# A minibinder at the arginine-rich face of a hydrolase

The target is a hydrolase, or possibly one domain of it.

Target sequence: MTDPQTLTRSVSNSTSQPVTDPDALPAVEVLARTLYGEARGEELRGIEAVASVILNRVAYAKRRGRYWWGNDVKSVCLKPAQFSCWNANDPNRKKLLALSPRDPAYRLCKRIAKRAVAGELPDQTDGATHYHTHAVDPFWARGHVPVAEIGNHLFYKNIG

Its site combines hydrophobic helical residues (L44, P104, A105, L108) with arginines (R102, R107, R111, R115), beside a loop running from R40 to E43. The binder is a helical protein of 63 residues.

Starting binder: MKLFEKELKKLSKKFKSEEIKKDFEADARYFFKMYNPKSERETRRFIRKYLPDIFEDFLKEEQ

The two are predicted to dock like this:
Amino acid sequence: MTDPQTLTRSVSNSTSQPVTDPDALPAVEVLARTLYGEARGEELRGIEAVASVILNRVAYAKRRGRYWWGNDVKSVCLKPAQFSCWNANDPNRKKLLALSPRDPAYRLCKRIAKRAVAGELPDQTDGATHYHTHAVDPFWARGHVPVAEIGNHLFYKNIG
Amino acid sequence: MKLFEKELKKLSKKFKSEEIKKDFEADARYFFKMYNPKSERETRRFIRKYLPDIFEDFLKEEQ
């Protein structure tokens, strides 16, 4: 196993190849790219909130032994049809696979992802497992009251 | 604002590589923007809590 950015010659992280298989990346890298695709335009707390949703799904699976959302950080992030940035036809997918290690938005997402994976990210969403932007009205949200509104997102828990 | 830029430049001078210095400043300014402090107290919190970590990451890259 090698780091995706193995050469520091001259140094070297700036010369890495694009990623071809997100499943081969470490959990921190997958989470960071997911945050970039889902939330890079939000302020810090909005990005943290999306990270917390992912962690809350992992925690839910651990309490049950397993769950279809995914059972660890990587499988939650990469679960088909759950985070559109990873969909095969989504314009962000190519961007996520070719992120420069020097991109400030990516580096911020990576700092948040490191804290999240280490269990050091306080959850400001009160256990939310779902979110949507104000611009959409998903059927699963009807009849539910958001537990938090952070940035451009509404957050929900206890969704069936 | 003024306080953040003053502290940023103080740390930036410690880098030997101009490329790393520029990358550090860009990264720190972006993070500060996304933190979006609303007061001098929040700016001081950023400088104390986050700016040193950013600096250390780039210092390690220079070594």

Every structure and every verdict on binding here comes from computation, not experiment. Each mutant is made from the reference, the best design so far, and compared with it. Replacements are always in the binder.

## The facing surfaces of helices 2 and 3

Q: F31, in binder helix 2, packs against target L44, L108 and R111. After F31M, how well is the binder predicted to bind?

A: Probably less well. M31 keeps the leucines but loses R111, although binder Y50 gains a hydrogen bond to target E48. A flat ring may span this patch better than a flexible chain.

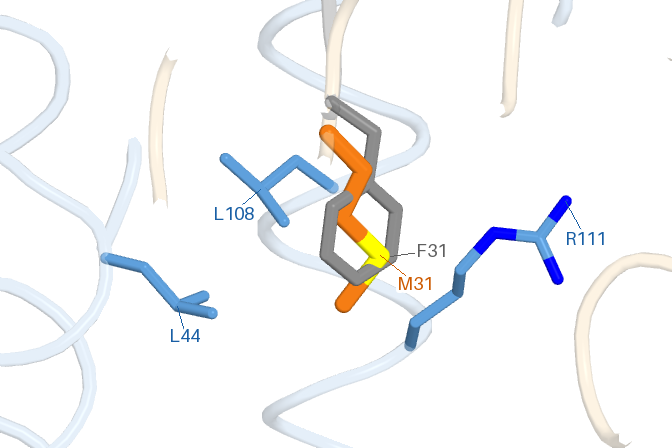
F31M near target L44, L108 and R111, with the old side chain gray, the new one orange and target residues blue. Here and below, any dashes link polar atoms that lie close in one sampled model; the description keeps to bonds found in a majority of the models.

Q: F58, in helix 3, rests against target R107. Is F58A predicted to be harmful or helpful?

A: Harmful, apparently. Alanine makes no lasting contact with the target, presumably because it is too short.

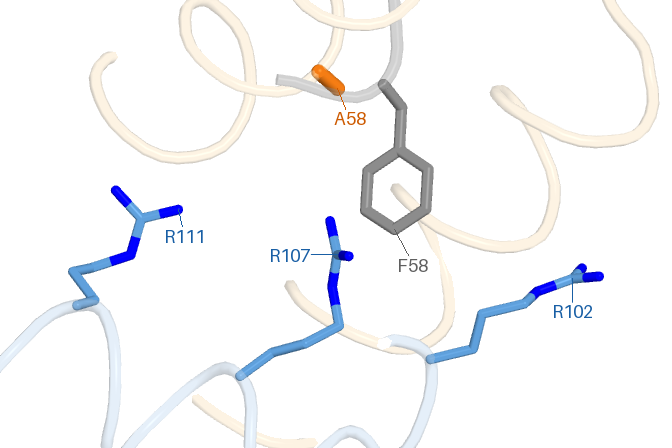
F58A with target R102, R107 and R111.

Q: D27, in helix 2, lies against target R107 and forms salt bridges with R107 and R111. What is the expected outcome of D27Q?

A: Probably diminished binding. Glutamine touches target P104 and R107 and hydrogen-bonds to the P104 backbone, but that seems a poor trade for the salt bridges.

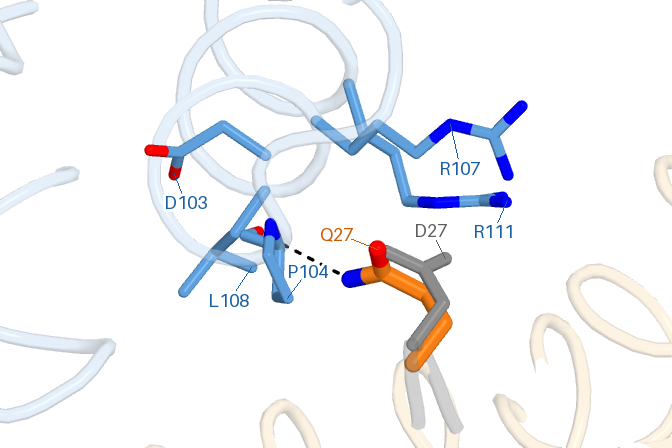
D27Q with target D103, P104, R107, L108 and R111.

Q: Y35, in helix 2, leans on target L44. Suppose Y35V were present. Would the predicted binding be poorer?

A: Yes, poorer. Valine still meets L44, and binder M34 gains contact with target E43, so the contacts offer no clear explanation. Perhaps the ring covers the leucine more fully.

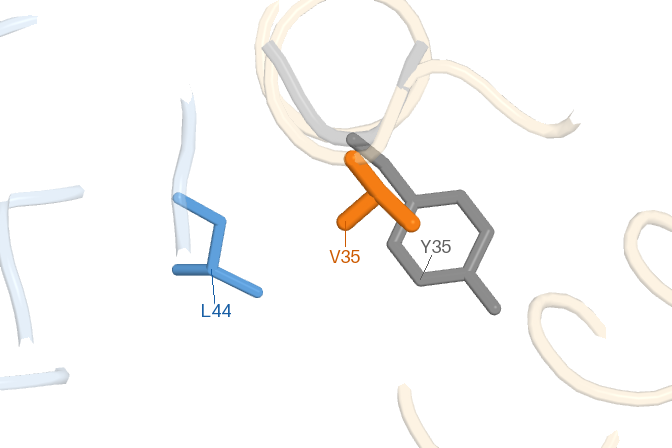
Y35V beside target L44.

Q: Y30, in helix 2, sits against target P104, A105 and L108. With Y30F, would you expect a stronger or weaker binder?

A: Much weaker, by prediction, and the binder cannot be placed reliably. Only the hydroxyl is removed, which suggests a role for it that packing does not explain.

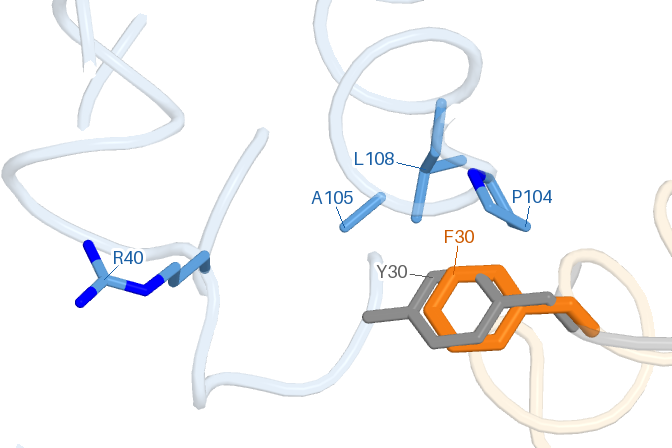
Y30F with target R40, P104, A105 and L108.

Q: D27 pairs with target R107 and R111. M34, also in helix 2, touches target L108, and its backbone hydrogen-bonds to that of target L44. After D27N and M34F, how well is the binder predicted to bind?

A: Probably far less well, with no trustworthy arrangement of the complex. Lost charge, a rigid ring or both could be responsible.

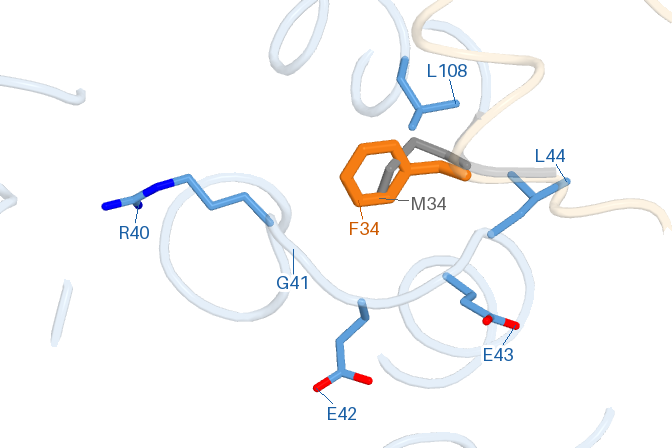
M34F with target R40, G41, E42, E43, L44 and L108.

Q: D57, in helix 3, forms a salt bridge with target R111. Is D57N predicted to be harmful or helpful?

A: Harmful, apparently. Asparagine only grazes R111. Its shape resembles aspartate's, so the missing charge is the likely cause.

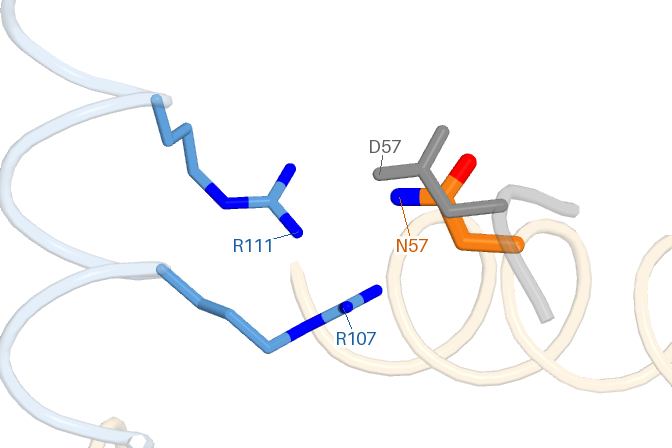
D57N with target R107 and R111.

Q: M34 touches target L108 and bonds to the L44 backbone. What is the expected outcome of M34Y alone?

A: Probably greatly diminished binding, with no dependable placement. As with the mutant containing M34F, a ring may crowd the place where the backbones meet.

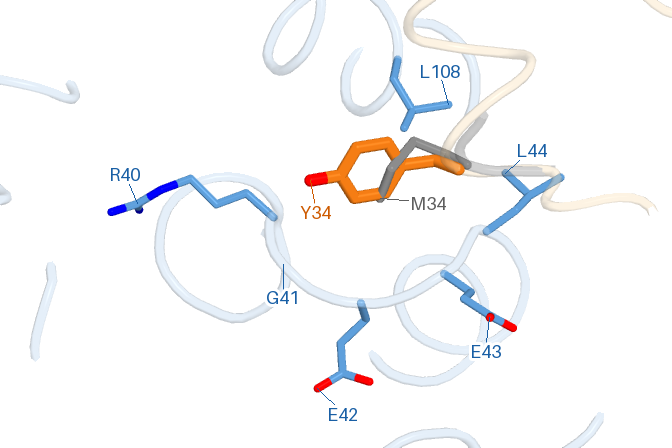
M34Y with target R40, G41, E42, E43, L44 and L108.

## Helix 3 and the edges of the site

Q: In helix 3, D53 just brushes target R111, while F58 rests on target R107. Suppose D53E and F58V were present. Would the predicted binding be poorer?

A: No, better, and this mutant becomes the reference. E53 forms a salt bridge with target R115, while V58 hardly meets R107. Glutamate's reach may help, and valine may preserve bulk that alanine lacked, but neither replacement can be credited separately.

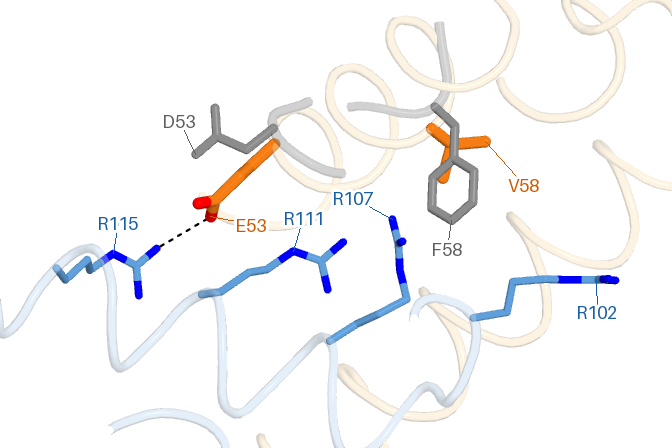
D53E and F58V with target R102, R107, R111 and R115.

Q: E61, in helix 3, makes a salt bridge with target R107. With E61I, would you expect a stronger or weaker binder?

A: Much weaker, by prediction. Isoleucine scarcely contacts R107, which likely needs a charged partner here.

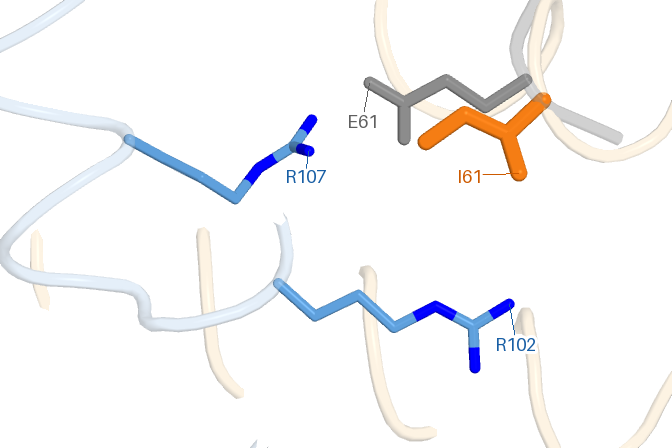
E61I with target R102 and R107, the old binder overlaid on the new pose.

Q: In this reference, Y30 hydrogen-bonds to the backbone of target R40 and packs against P104, A105 and L108. D57 pairs with target R111. After Y30K and D57S, how well is the binder predicted to bind?

A: Probably far less well, and its position becomes uncertain. Either replacement could be responsible, since lysine brings positive charge toward an arginine-rich face and serine removes an acid. The R40 bond also suggests why Y30F fared poorly.

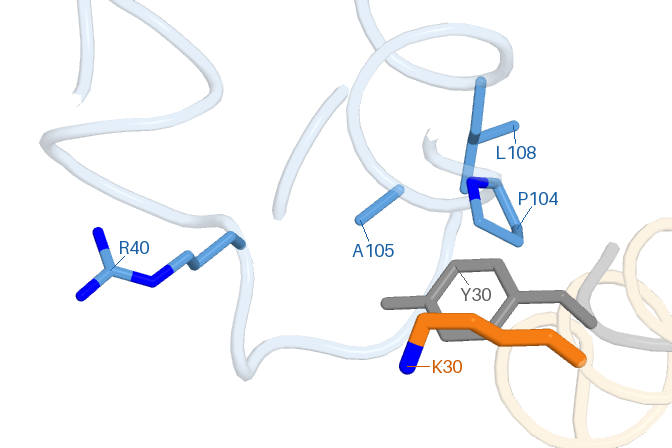
Y30K with target R40, P104, A105 and L108.

Q: N36, in the loop after helix 2, touches and hydrogen-bonds to target E43. Is N36L predicted to be harmful or helpful?

A: Harmful, apparently. Leucine makes only glancing contact with E43, plausibly because its side chain cannot hydrogen-bond to the acid.

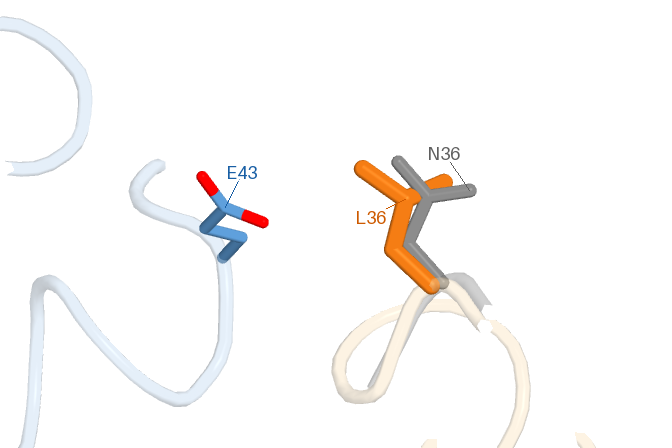
N36L beside target E43.

## Around the target's arginines

Q: D23, in helix 2, forms a salt bridge with target R102. What is the expected outcome of D23H?

A: Probably improved binding, so D23H joins the reference. The salt bridge disappears, but histidine packs against target R102 and R107. A ring can lie along arginine side chains, which may be worth more here than charge.

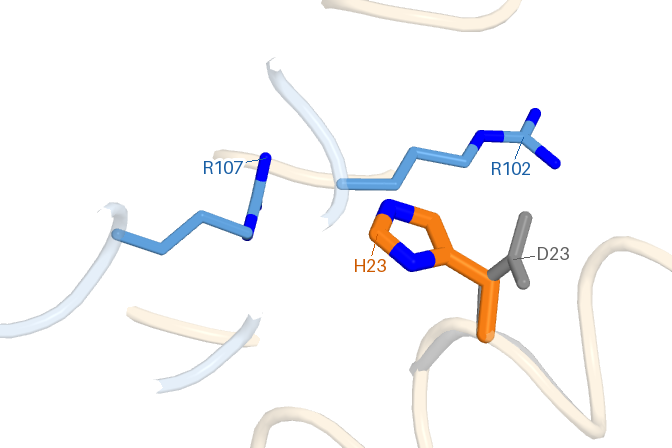
D23H with target R102 and R107.

Q: I54, in helix 3, packs against target R111. Suppose I54V were present. Would the predicted binding be poorer?

A: Yes, far poorer. Valine still touches R111, so the contacts do not explain the drop. The extra carbon of isoleucine may tighten the fit or brace the binder's helices.

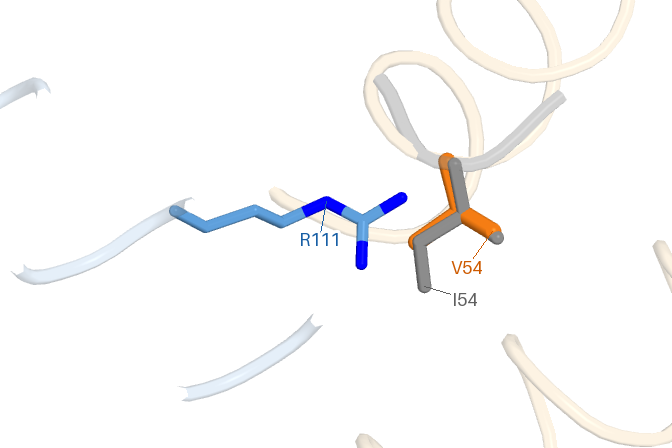
I54V beside target R111.

Q: D27 pairs with target R107 and R111, and F31 contacts target L44, L108 and R111. With D27E and F31Y, would you expect a stronger or weaker binder?

A: Weaker, by prediction. E27 keeps the salt bridges, but Y31 loses L44. Binder H23 leaves target R107, while binder E61 gains a salt bridge with target R102. Added length at either position may disturb the fit.

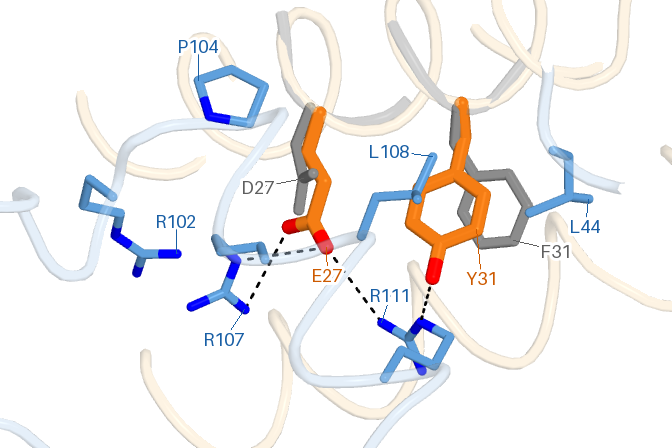
D27E and F31Y with target L44, R102, P104, R107, L108 and R111.

Q: I20, in helix 2, only skims target R102. After I20A, how well is the binder predicted to bind?

A: Probably far less well. Alanine has no stable target contact. Binder H23 loses target R107 and D27 loses its salt bridge with target R111, although E53 gains a backbone hydrogen bond involving R111. I20 may hold the interface residues in position.

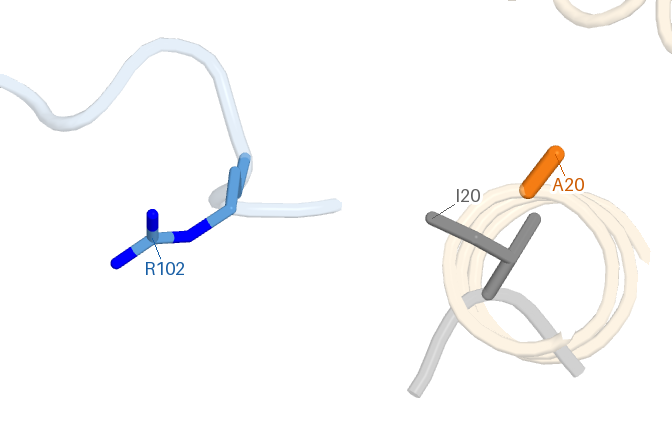
I20A near target R102.

Q: Y50, in helix 3, lightly touches target L44 and R115. Is Y50N predicted to be harmful or helpful?

A: Very harmful, apparently. Asparagine just grazes L44, binder F31 loses that leucine, and H23 loses target R102 and R107. Such distant changes suggest that the ring supports the binder's shape or orientation.

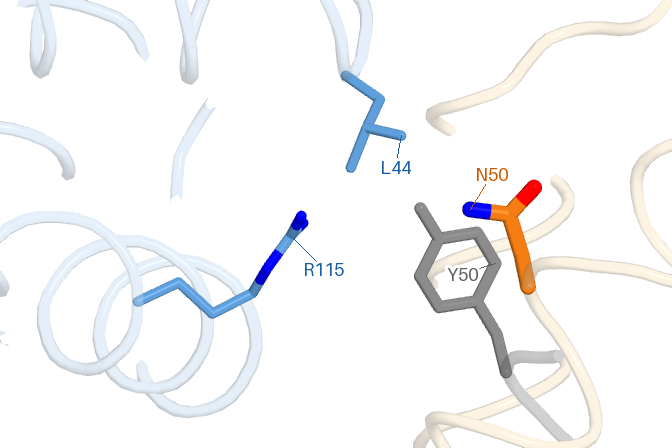
Y50N with target L44 and R115.

Q: D57 has its salt bridge with target R111. What is the expected outcome of D57E?

A: Probably improved binding, and the replacement is kept. E57 forms salt bridges with target R107 and R111 and packs against R111. Unlike asparagine or serine, glutamate retains the charge, and its extra length likely brings R107 within reach.

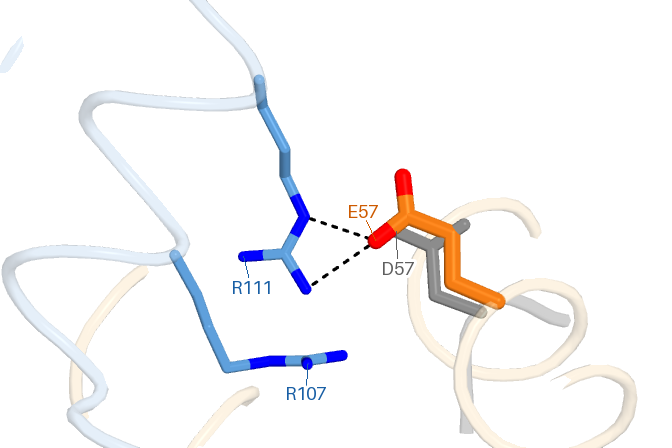
D57E with target R107 and R111.

## The assembled interface

The best design carries D23H, D53E, D57E and F58V. Its interface is confidently modelled, and its predicted binding is far better than at the start.

Final binder: MKLFEKELKKLSKKFKSEEIKKHFEADARYFFKMYNPKSERETRRFIRKYLPEIFEEVLKEEQ

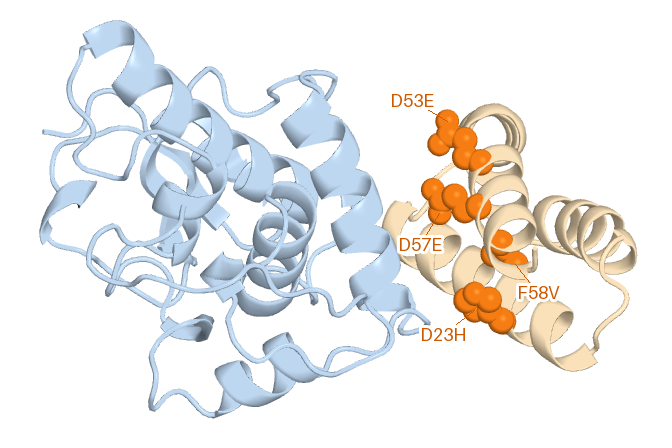
The final complex, with the target pale blue, the binder pale orange and side chains that differ from the start as orange spheres.

At the target's hydrophobic patch, the predictions favor binder Y30 with its hydroxyl, phenylalanine at 31, flexible methionine at 34 and tyrosine at 35. Beside them, N36 supplies a polar partner for target E43.

Around target R107 and R111, they favor acids at binder positions 27, 57 and 61, with the longer glutamate at 57. Histidine suits position 23, against target R102 and R107, while binder E19 pairs with R102 in the final model. E53 and V58 are supported only as a pair, and the salt bridge to target R115 is not among the final contacts.

The predictions argue against neutralizing those central acids, putting a ring at 34, or cutting position 58 down to alanine. They also disfavor shrinking binder I20, Y50 or I54, which appear to matter more than their modest target contacts suggest.